# A helical minibinder against ribosomal protein uL1

The starting design is a 93-residue minibinder that lays its third and fourth helices against large ribosomal subunit protein uL1 from *Methanothermobacter thermautotrophicus*. All structures and outcomes described here are computational predictions, untested by experiment.

Target sequence: MQQEIMEAVKKAKELSRPRNFTQSMDVILNIKDLDVNKPENRFDEEVSLPNGRGKDVKIAVIADGELALQAKNAGADLVITKDELEELGKNRKEAKKLANQYEFFVAQADMMPLVGRFMGPVLGPRKKMPKPVPATINPEPILNKLRDTVKVRIKDQPVVHTVVGTEDMDDEKLAENIEAVLQTIDRKLEKGRNQLKSMYVKTTMGPVVRVI

Starting binder sequence: MEYEYEELVKKAYKKAKKNLKKYSKDLGKKLEKLYKKVAKMDDYYDAFYVVFDFFEKEMDKAEDEEQYKKLEQSFKYFARVLAKFIERELKEQ

Modelled complex:
């Protein structure tokens, strides 16, 4: 399977037209024999990719004081202070924009009631409620881990569509990342990867290439 | 099972129960159920969200600012314990 994945990744890159930006490499998994109307068949798993996912991940940190400063220095893409969080609560349109723009949220644990009040209506439905951390933590390790993390998710269709890297990564490294996603499928589905109806890879704007 | 975690969750429960005792007996029973569930959980992020969801619902029902602040403080008793164990897990990685 590793070799078949590598060949499909190579072909997906070859069929992709050059763009002014580096495209992601995506995997699409169609699942058979799964009733997504049953809540127990839905999941949203965080999967750390062994070779990273590239630099597309936007992470917001909701914090005040020392943690806010440390998160900025550790390279958080946005730091939302208490005052800014309150202002977002008054502007649902901007709150929705941020909720869509940032893939992961981290928050001071003691600020979570404020997060619930001011951004809960936009973050909750998107399954983006922040990961809580203590105000005294060094935020760098969790930020670094989240940068390598993708969501493997079944929502209302029996389809997983997730990023596994960028087109400038070696084919072998992309295949290893795809295998990590498949290992999550093996763990989360009753028959594991035997429930795959089909598997495709593609660059962001490129055509799909069938693996299975 | 980790005795330190269970003991700290129990202490958070006792502080919350004392802090909220004037509001309703029903809330005290709900707090006890919350504590027993959370003390047995082994995923600290899931435990945090269980606690958070409970207190968010109760804070939405608060009749005045004093009750709201006491509920928020009671949440923080549990949140402090859970954040401690989340931090320990992050350091072990």
């Amino acid at each position: 399977m590793q070799q078949e994945i590598m060949e499909a990744v190579k072909k997906a890159k070859e069929l992709s037209r050059p763009r002014n930006f580096t495209q992601s490499m995506d995997v699409i998994l169609n699942i058979k024999d799964l009733d997504v109307n049953k809540p127990e068949n839905r999941f949203d798993e965080e999967v750390s990719l062994p070779n990273g996912r590239g630099k597309d991940v936007k992470i917001a940190v909701i914090a005040d004081g020392e943690l806010a400063l440390q998160a900025k220095n550790a390279g958080a893409d946005l730091v939302i202070t208490k005052d800014e969080l309150e202002e977002l609560g008054k502007n649902r349109k901007e709150a929705k924009k941020l909720a869509n723009q940032y893939e992961f949220f981290v928050a001071q644990a003691d600020m979570m009631p404020l997060v619930g009040r001011f951004m809960g209506p936009v973050l909750g439905p998107r399954k983006k409620m922040p990961k809580p951390v203590p105000a005294t933590i060094n935020p760098e390790p969790i930020l670094n881990k989240l940068r390598d993390t993708v969501k493997v998710r079944i929502k209302d269709q029996p389809v997983v569509h997730t990023v596994v890297g960028t087109e400038d990564m070696d084919d072998e490294k992309l295949a290893e990342n795809i295998e990590a996603v498949l290992q999550t499928i093996d763990r989360k589905l009753e028959k594991g990867r035997n429930q795959l109806k089909s598997m495709y890879v593609k660059t962001t704007m490129g055509p799909v290439v069938r693996v299975i | 099972m980790e005795y330190e975690y269970e003991e700290l969750v129990k202490k958070a429960y006792k502080k919350a129960k004392k802090n909220l005792k004037k509001y309703s007996k029903d809330l005290g029973k709900k707090l006890e159920k919350l504590y027993k569930k959370v003390a047995k959980m082994d995923d600290y992020y899931d435990a945090f969200y269980v606690v958070f969801d409970f207190f968010e619902k109760e804070m939405d029902k608060a009749e005045d600012e004093e009750q709201y602040k006491k509920l928020e403080q009671s949440f923080k008793y549990f949140a402090r314990v859970l954040a401690k164990f989340i931090e320990r897990e992050l350091k072990e990685q």

On binder helix 3, Y45 lies against target K131 and P132, F48 against A109, M112 and P132, and F52 against M112 and M129. Binder Y49 rests on target P132 and hydrogen-bonds to the backbone of P130, while binder M59, E72 and F75 gather around target P113. Along helix 4, K76 meets target D110, A83 meets P134, E87 spans P134 and I137, and L90 touches I137. Throughout, residues numbered above 100 are the target's, and the others are the binder's.

## The face opposite target M112 and P113

Design 1 introduces F48Y and F75V, and is predicted to bind far worse than the starting design. The complex cannot be modelled reliably, so the new contacts are unknown. A hydroxyl may be costly to bury among A109, M112 and P132, and valine may fall short of P113, but these effects cannot be separated.

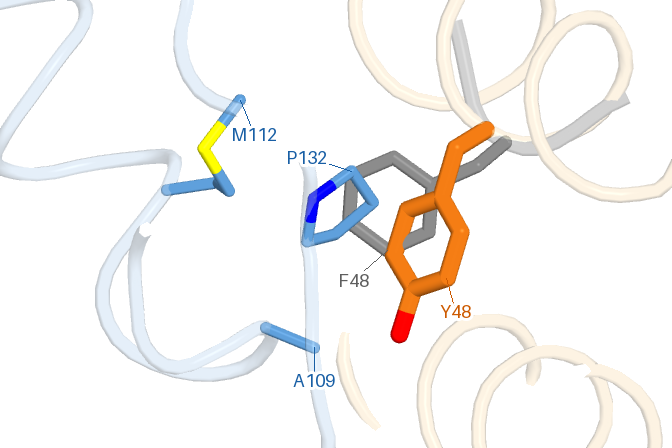
F48Y near target A109, M112 and P132, with the variant laid onto the earlier pose, the old side chain gray, the new one orange and target residues blue. Only one of the repeated predictions is pictured each time, with dashes for its possible hydrogen bonds; the discussion ignores those that don't recur across predictions.

Design 2 combines Y45L, E56S and F75W, and predicted binding is again much weaker. Originally Y45 covers K131 and P132, E56 grazes G116 and R117, and F75 meets P113. The variant has no dependable placement, so harm from the lost ring at 45 or the bulkier one at 75 remains conjecture. The starting design stays the running best.

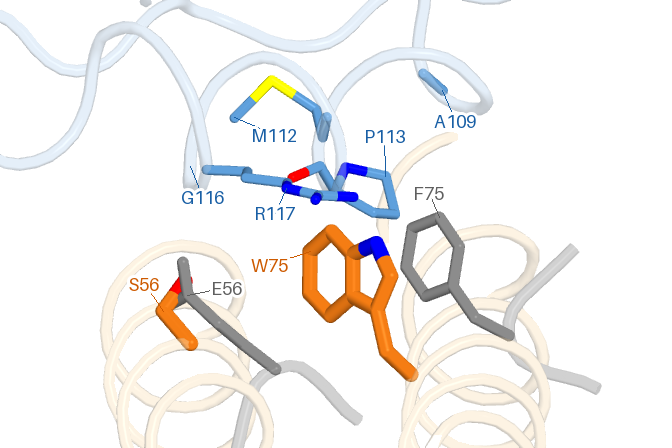
F75W and E56S with target A109, M112, P113, G116 and R117.

## Around the target strand

Design 3, with A83T and K91L, outperforms the starting design in silico and becomes the running best. Where alanine reaches only P134, threonine lies along P132, V133 and P134, suggesting that a small branched side chain fills spare room. Elsewhere, L90 moves from I137 to I142 and E72 loosens from P113. Position 91 has no lasting target contact in either form, making A83T the likelier contributor, although it is not tested alone.

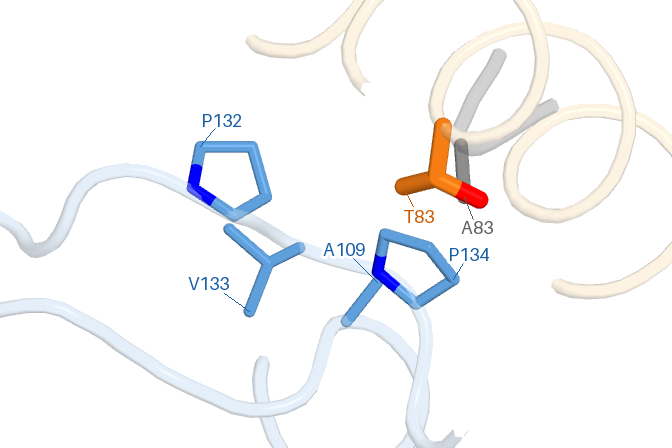
A83T with target A109, P132, V133 and P134.

Design 4 adds F52Y, D53Y and D60K, which together are predicted to stabilize the complex and are carried forward. Y52 keeps the phenylalanine's contacts with M112 and M129, Y53 brushes M129 where aspartate had no steady partner, and position 60 remains out of contact. These small differences do not explain the gain.

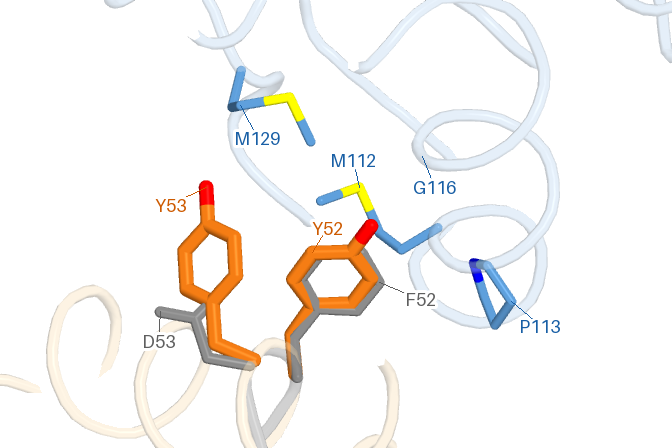
F52Y and D53Y with target M112, P113, G116 and M129.

## Helix 4 and the binder's C terminus

With M59W and E87Q, design 5 underperforms the running best in silico. W59 still meets P113, and Q87 still spans P134 and I137, but T83 loses P132. Either the bulk of tryptophan or the loss of glutamate's charge could be responsible, and neither edit is kept.

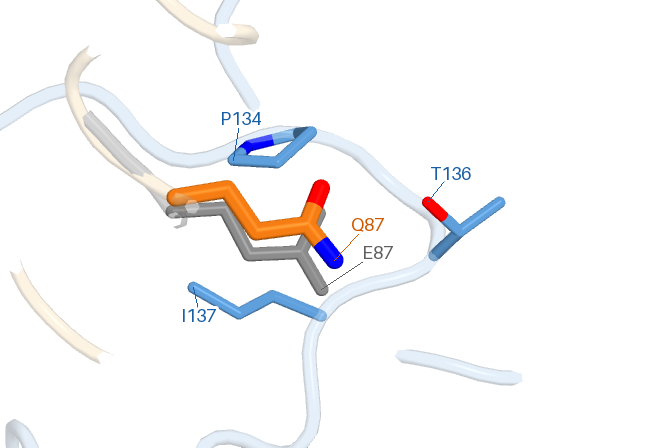
E87Q with target P134, T136 and I137.

Design 6 makes E87L alone, an edit predicted to be strongly deleterious. Leucine keeps I137 but exchanges P134 for I142. Farther away, Y49 leaves P132 for M112 and M129, and F75 gains M112. The binder appears to shift as a whole, so these new hydrophobic contacts may come at the expense of its earlier fit.

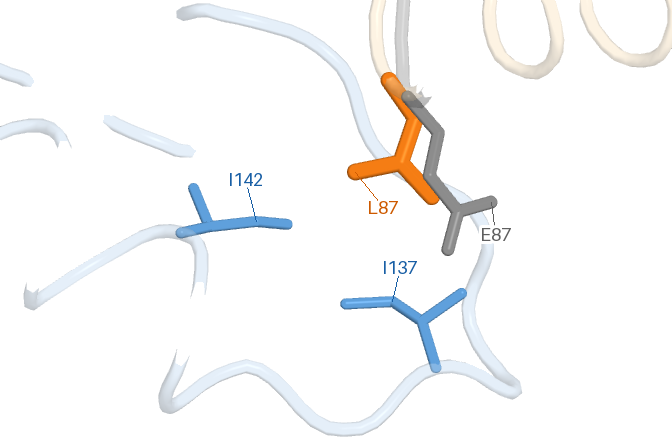
E87L with target I137 and I142, the old binder laid onto the new pose.

Design 7 pairs K76L with T83D and is predicted to bind much worse. L76 remains against D110 but cannot offer lysine's complementary charge. D83 retains only P134 from threonine's contacts, E87 loses P134, and E72 and L90 regain their starting partners. A carboxylate is probably costly to strip of water beside this nonpolar stretch, though either edit could account for the decline.

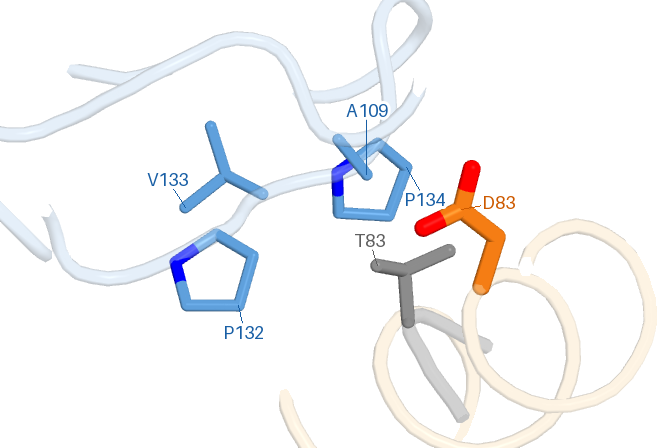
T83D with target A109, P132, V133 and P134.

In design 8, E87A is predicted to destabilize the complex. Alanine holds P134 but no longer reaches I137, and Y49 again slides from P132 to M112 and M129. The parallel with leucine suggests that the side chain at 87 helps set how helix 3 sits.

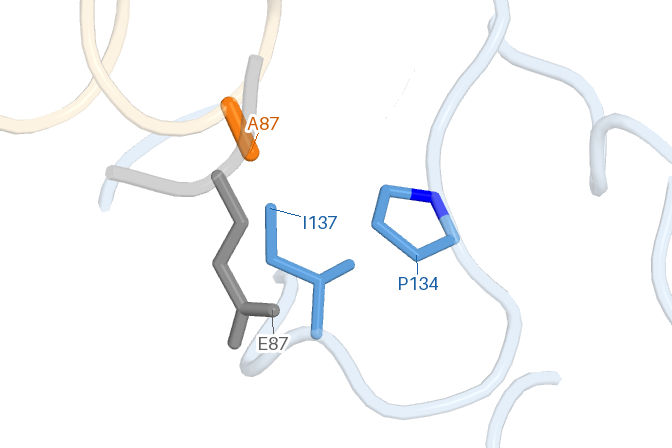
E87A with target P134 and I137.

Design 9 carries Q93S, which is predicted to be roughly neutral. The terminal glutamine hydrogen-bonds to K145, whereas serine finds no regular partner. A bond at a flexible chain end probably contributes little, since water can replace it. Design 4 remains the running best.

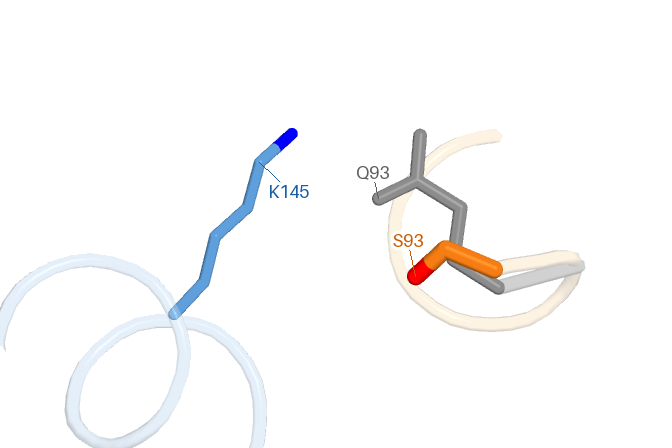
Q93S with target K145.

## The target helix at G116 and the loop at P134

Design 10 introduces E56M, and predicted binding is stronger, making it the running best. Glutamate has no steady contact here, while methionine settles against P113 and G116. Nearby Y52 also gains hydrogen bonds to the backbone of M112 and G116. The flexible, nonpolar side chain plausibly covers the surface that glycine leaves open and helps position the tyrosine hydroxyl.

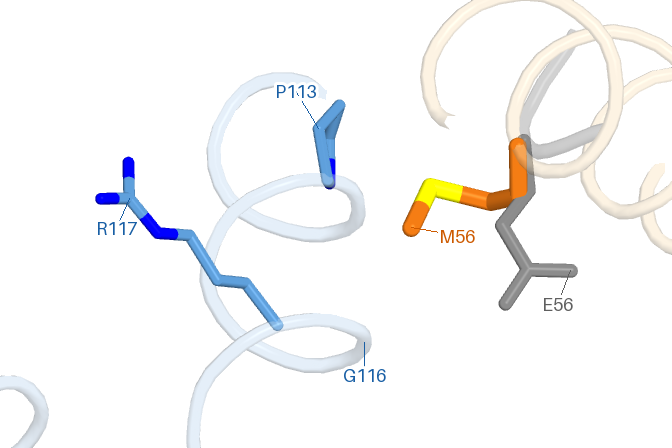
E56M with target P113, G116 and R117.

Design 11, carrying E87I, is predicted to bind worse. Isoleucine trades P134 and I137 for V133 and I142. Y45 leaves K131 and P132 for a hydrogen bond to the M129 backbone, and F48 loses A109. Again, a nonpolar residue at 87 seems to displace distant aromatic contacts, although no charged partner explains the preference for glutamate.

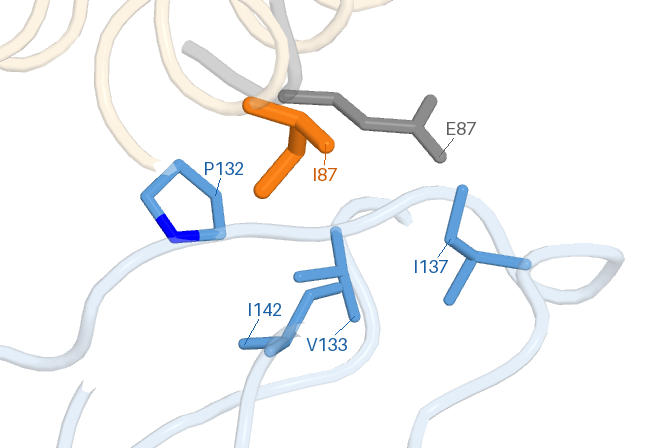
E87I with target P132, V133, I137 and I142, the old binder laid onto the new pose.

Design 12 combines M56T, M59F and T83L, and underperforms by a wide margin in silico. The shorter T56 gives up P113 and G116, and F59 loses methionine's light touch on P113. L83 keeps V133 and P134 but swaps P132 for A109, while K76 parts from D110 and L90 picks up I137. Losing M56 probably matters, given design 10, but the other edits may share the cost.

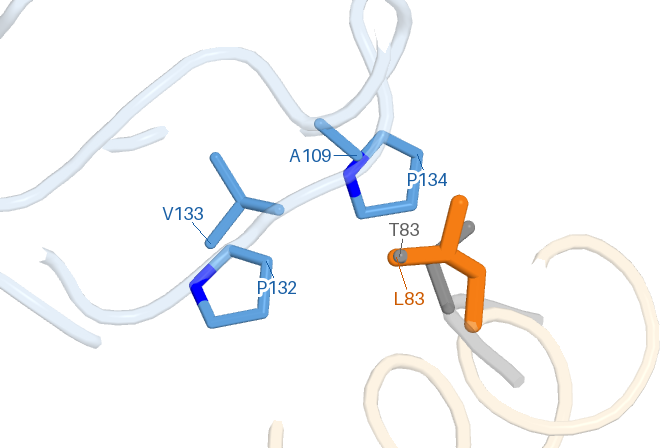
T83L with target A109, P132, V133 and P134.

In design 13, E72I leaves predicted binding about the same and is not retained. Glutamate only skims P113 and isoleucine makes no lasting contact, consistent with a peripheral position.

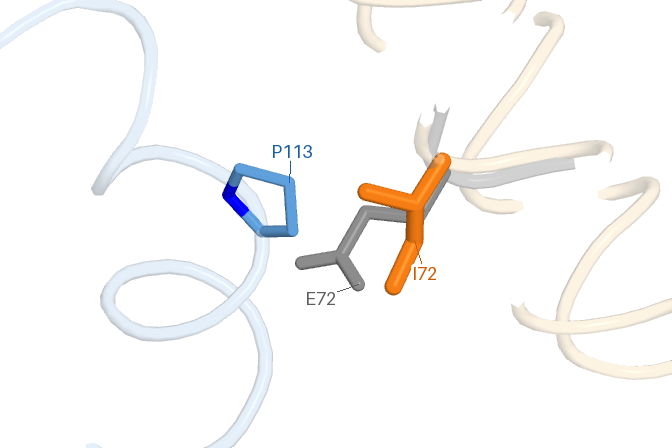
E72I with target P113.

Design 14 brings together Y49L, Y52F and L90I, which are predicted to destabilize the complex greatly. L49 loses the P130 hydrogen bond and the P132 contact, merely grazing M112, M129 and P130. F52 stays against M112 and M129 but lacks the hydroxyl that bonds to the target backbone. I90 meets V133 instead of I142, T83 loses V133 and P134, and K76 loses D110. The missing hydroxyls are a plausible cause, though no edit is isolated.

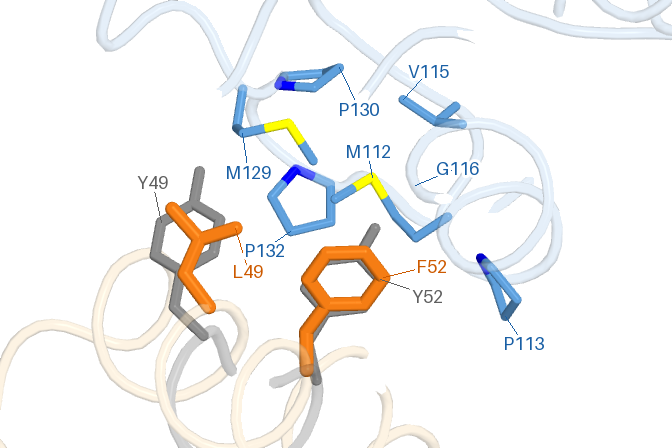
Y52F and Y49L with target M112, P113, V115, G116, M129, P130 and P132.

Design 15 makes Y52M, E72M and T83L, and predicted binding is far weaker. M52 touches M112 but loses M129 and the backbone hydrogen bonds, while Y49 gains contacts with both target methionines and bonds to the M129 backbone. M72 gives up a faint contact with P113. As in design 12, L83 exchanges P132 for A109 and K76 leaves D110, hinting that leucine is too large here, though the loss of Y52 may matter as much.

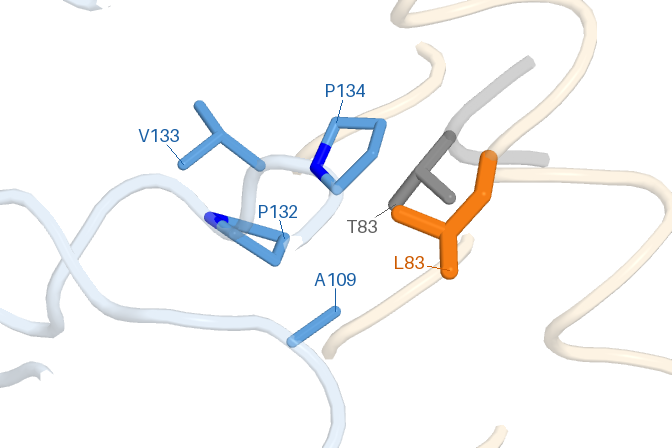
T83L beside target A109, P132, V133 and P134.

## The interface as a whole

Design 10 is the overall best and is predicted to bind far better than the starting design. It carries F52Y, D53Y, E56M, D60K, A83T and K91L.

Final binder sequence: MEYEYEELVKKAYKKAKKNLKKYSKDLGKKLEKLYKKVAKMDDYYDAFYVVYYFFMKEMKKAEDEEQYKKLEQSFKYFARVLTKFIERELLEQ

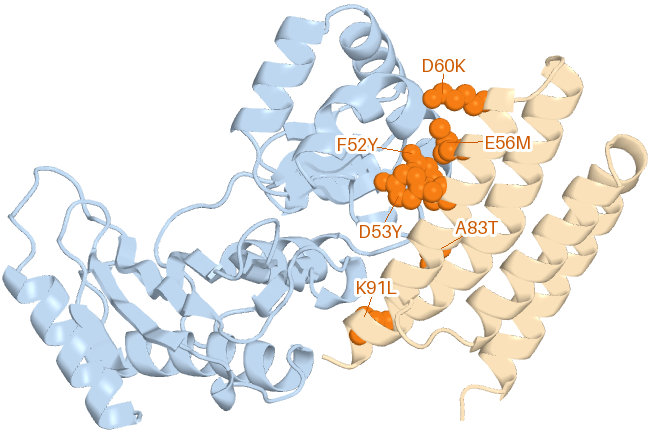
The final complex, with the target pale blue, the binder pale orange and side chains that differ from the start as orange spheres.

The predictions favor a binder that covers the target's prolines and methionines while hydrogen-bonding to its backbone. On helix 3, this means aromatic rings at 45 and 48 around P132, tyrosines at 49 and 52 to reach the backbone, and a long nonpolar methionine at 56 over P113 and G116. On helix 4, they favor F75 against P113, K76 beside D110, a compact threonine at 83, glutamate at 87 across P134 and I137, and L90 against I142. Single edits support the choices at 56 and 87, whereas the others rest on grouped edits and modelled contacts.

Positions 72 and 93 tolerate the single edits tried. The predictions argue against nonpolar replacements for E87 and, less certainly, against a charged or bulky residue at 83, a resized side chain at 75, or removal of the hydroxyls at 49 and 52.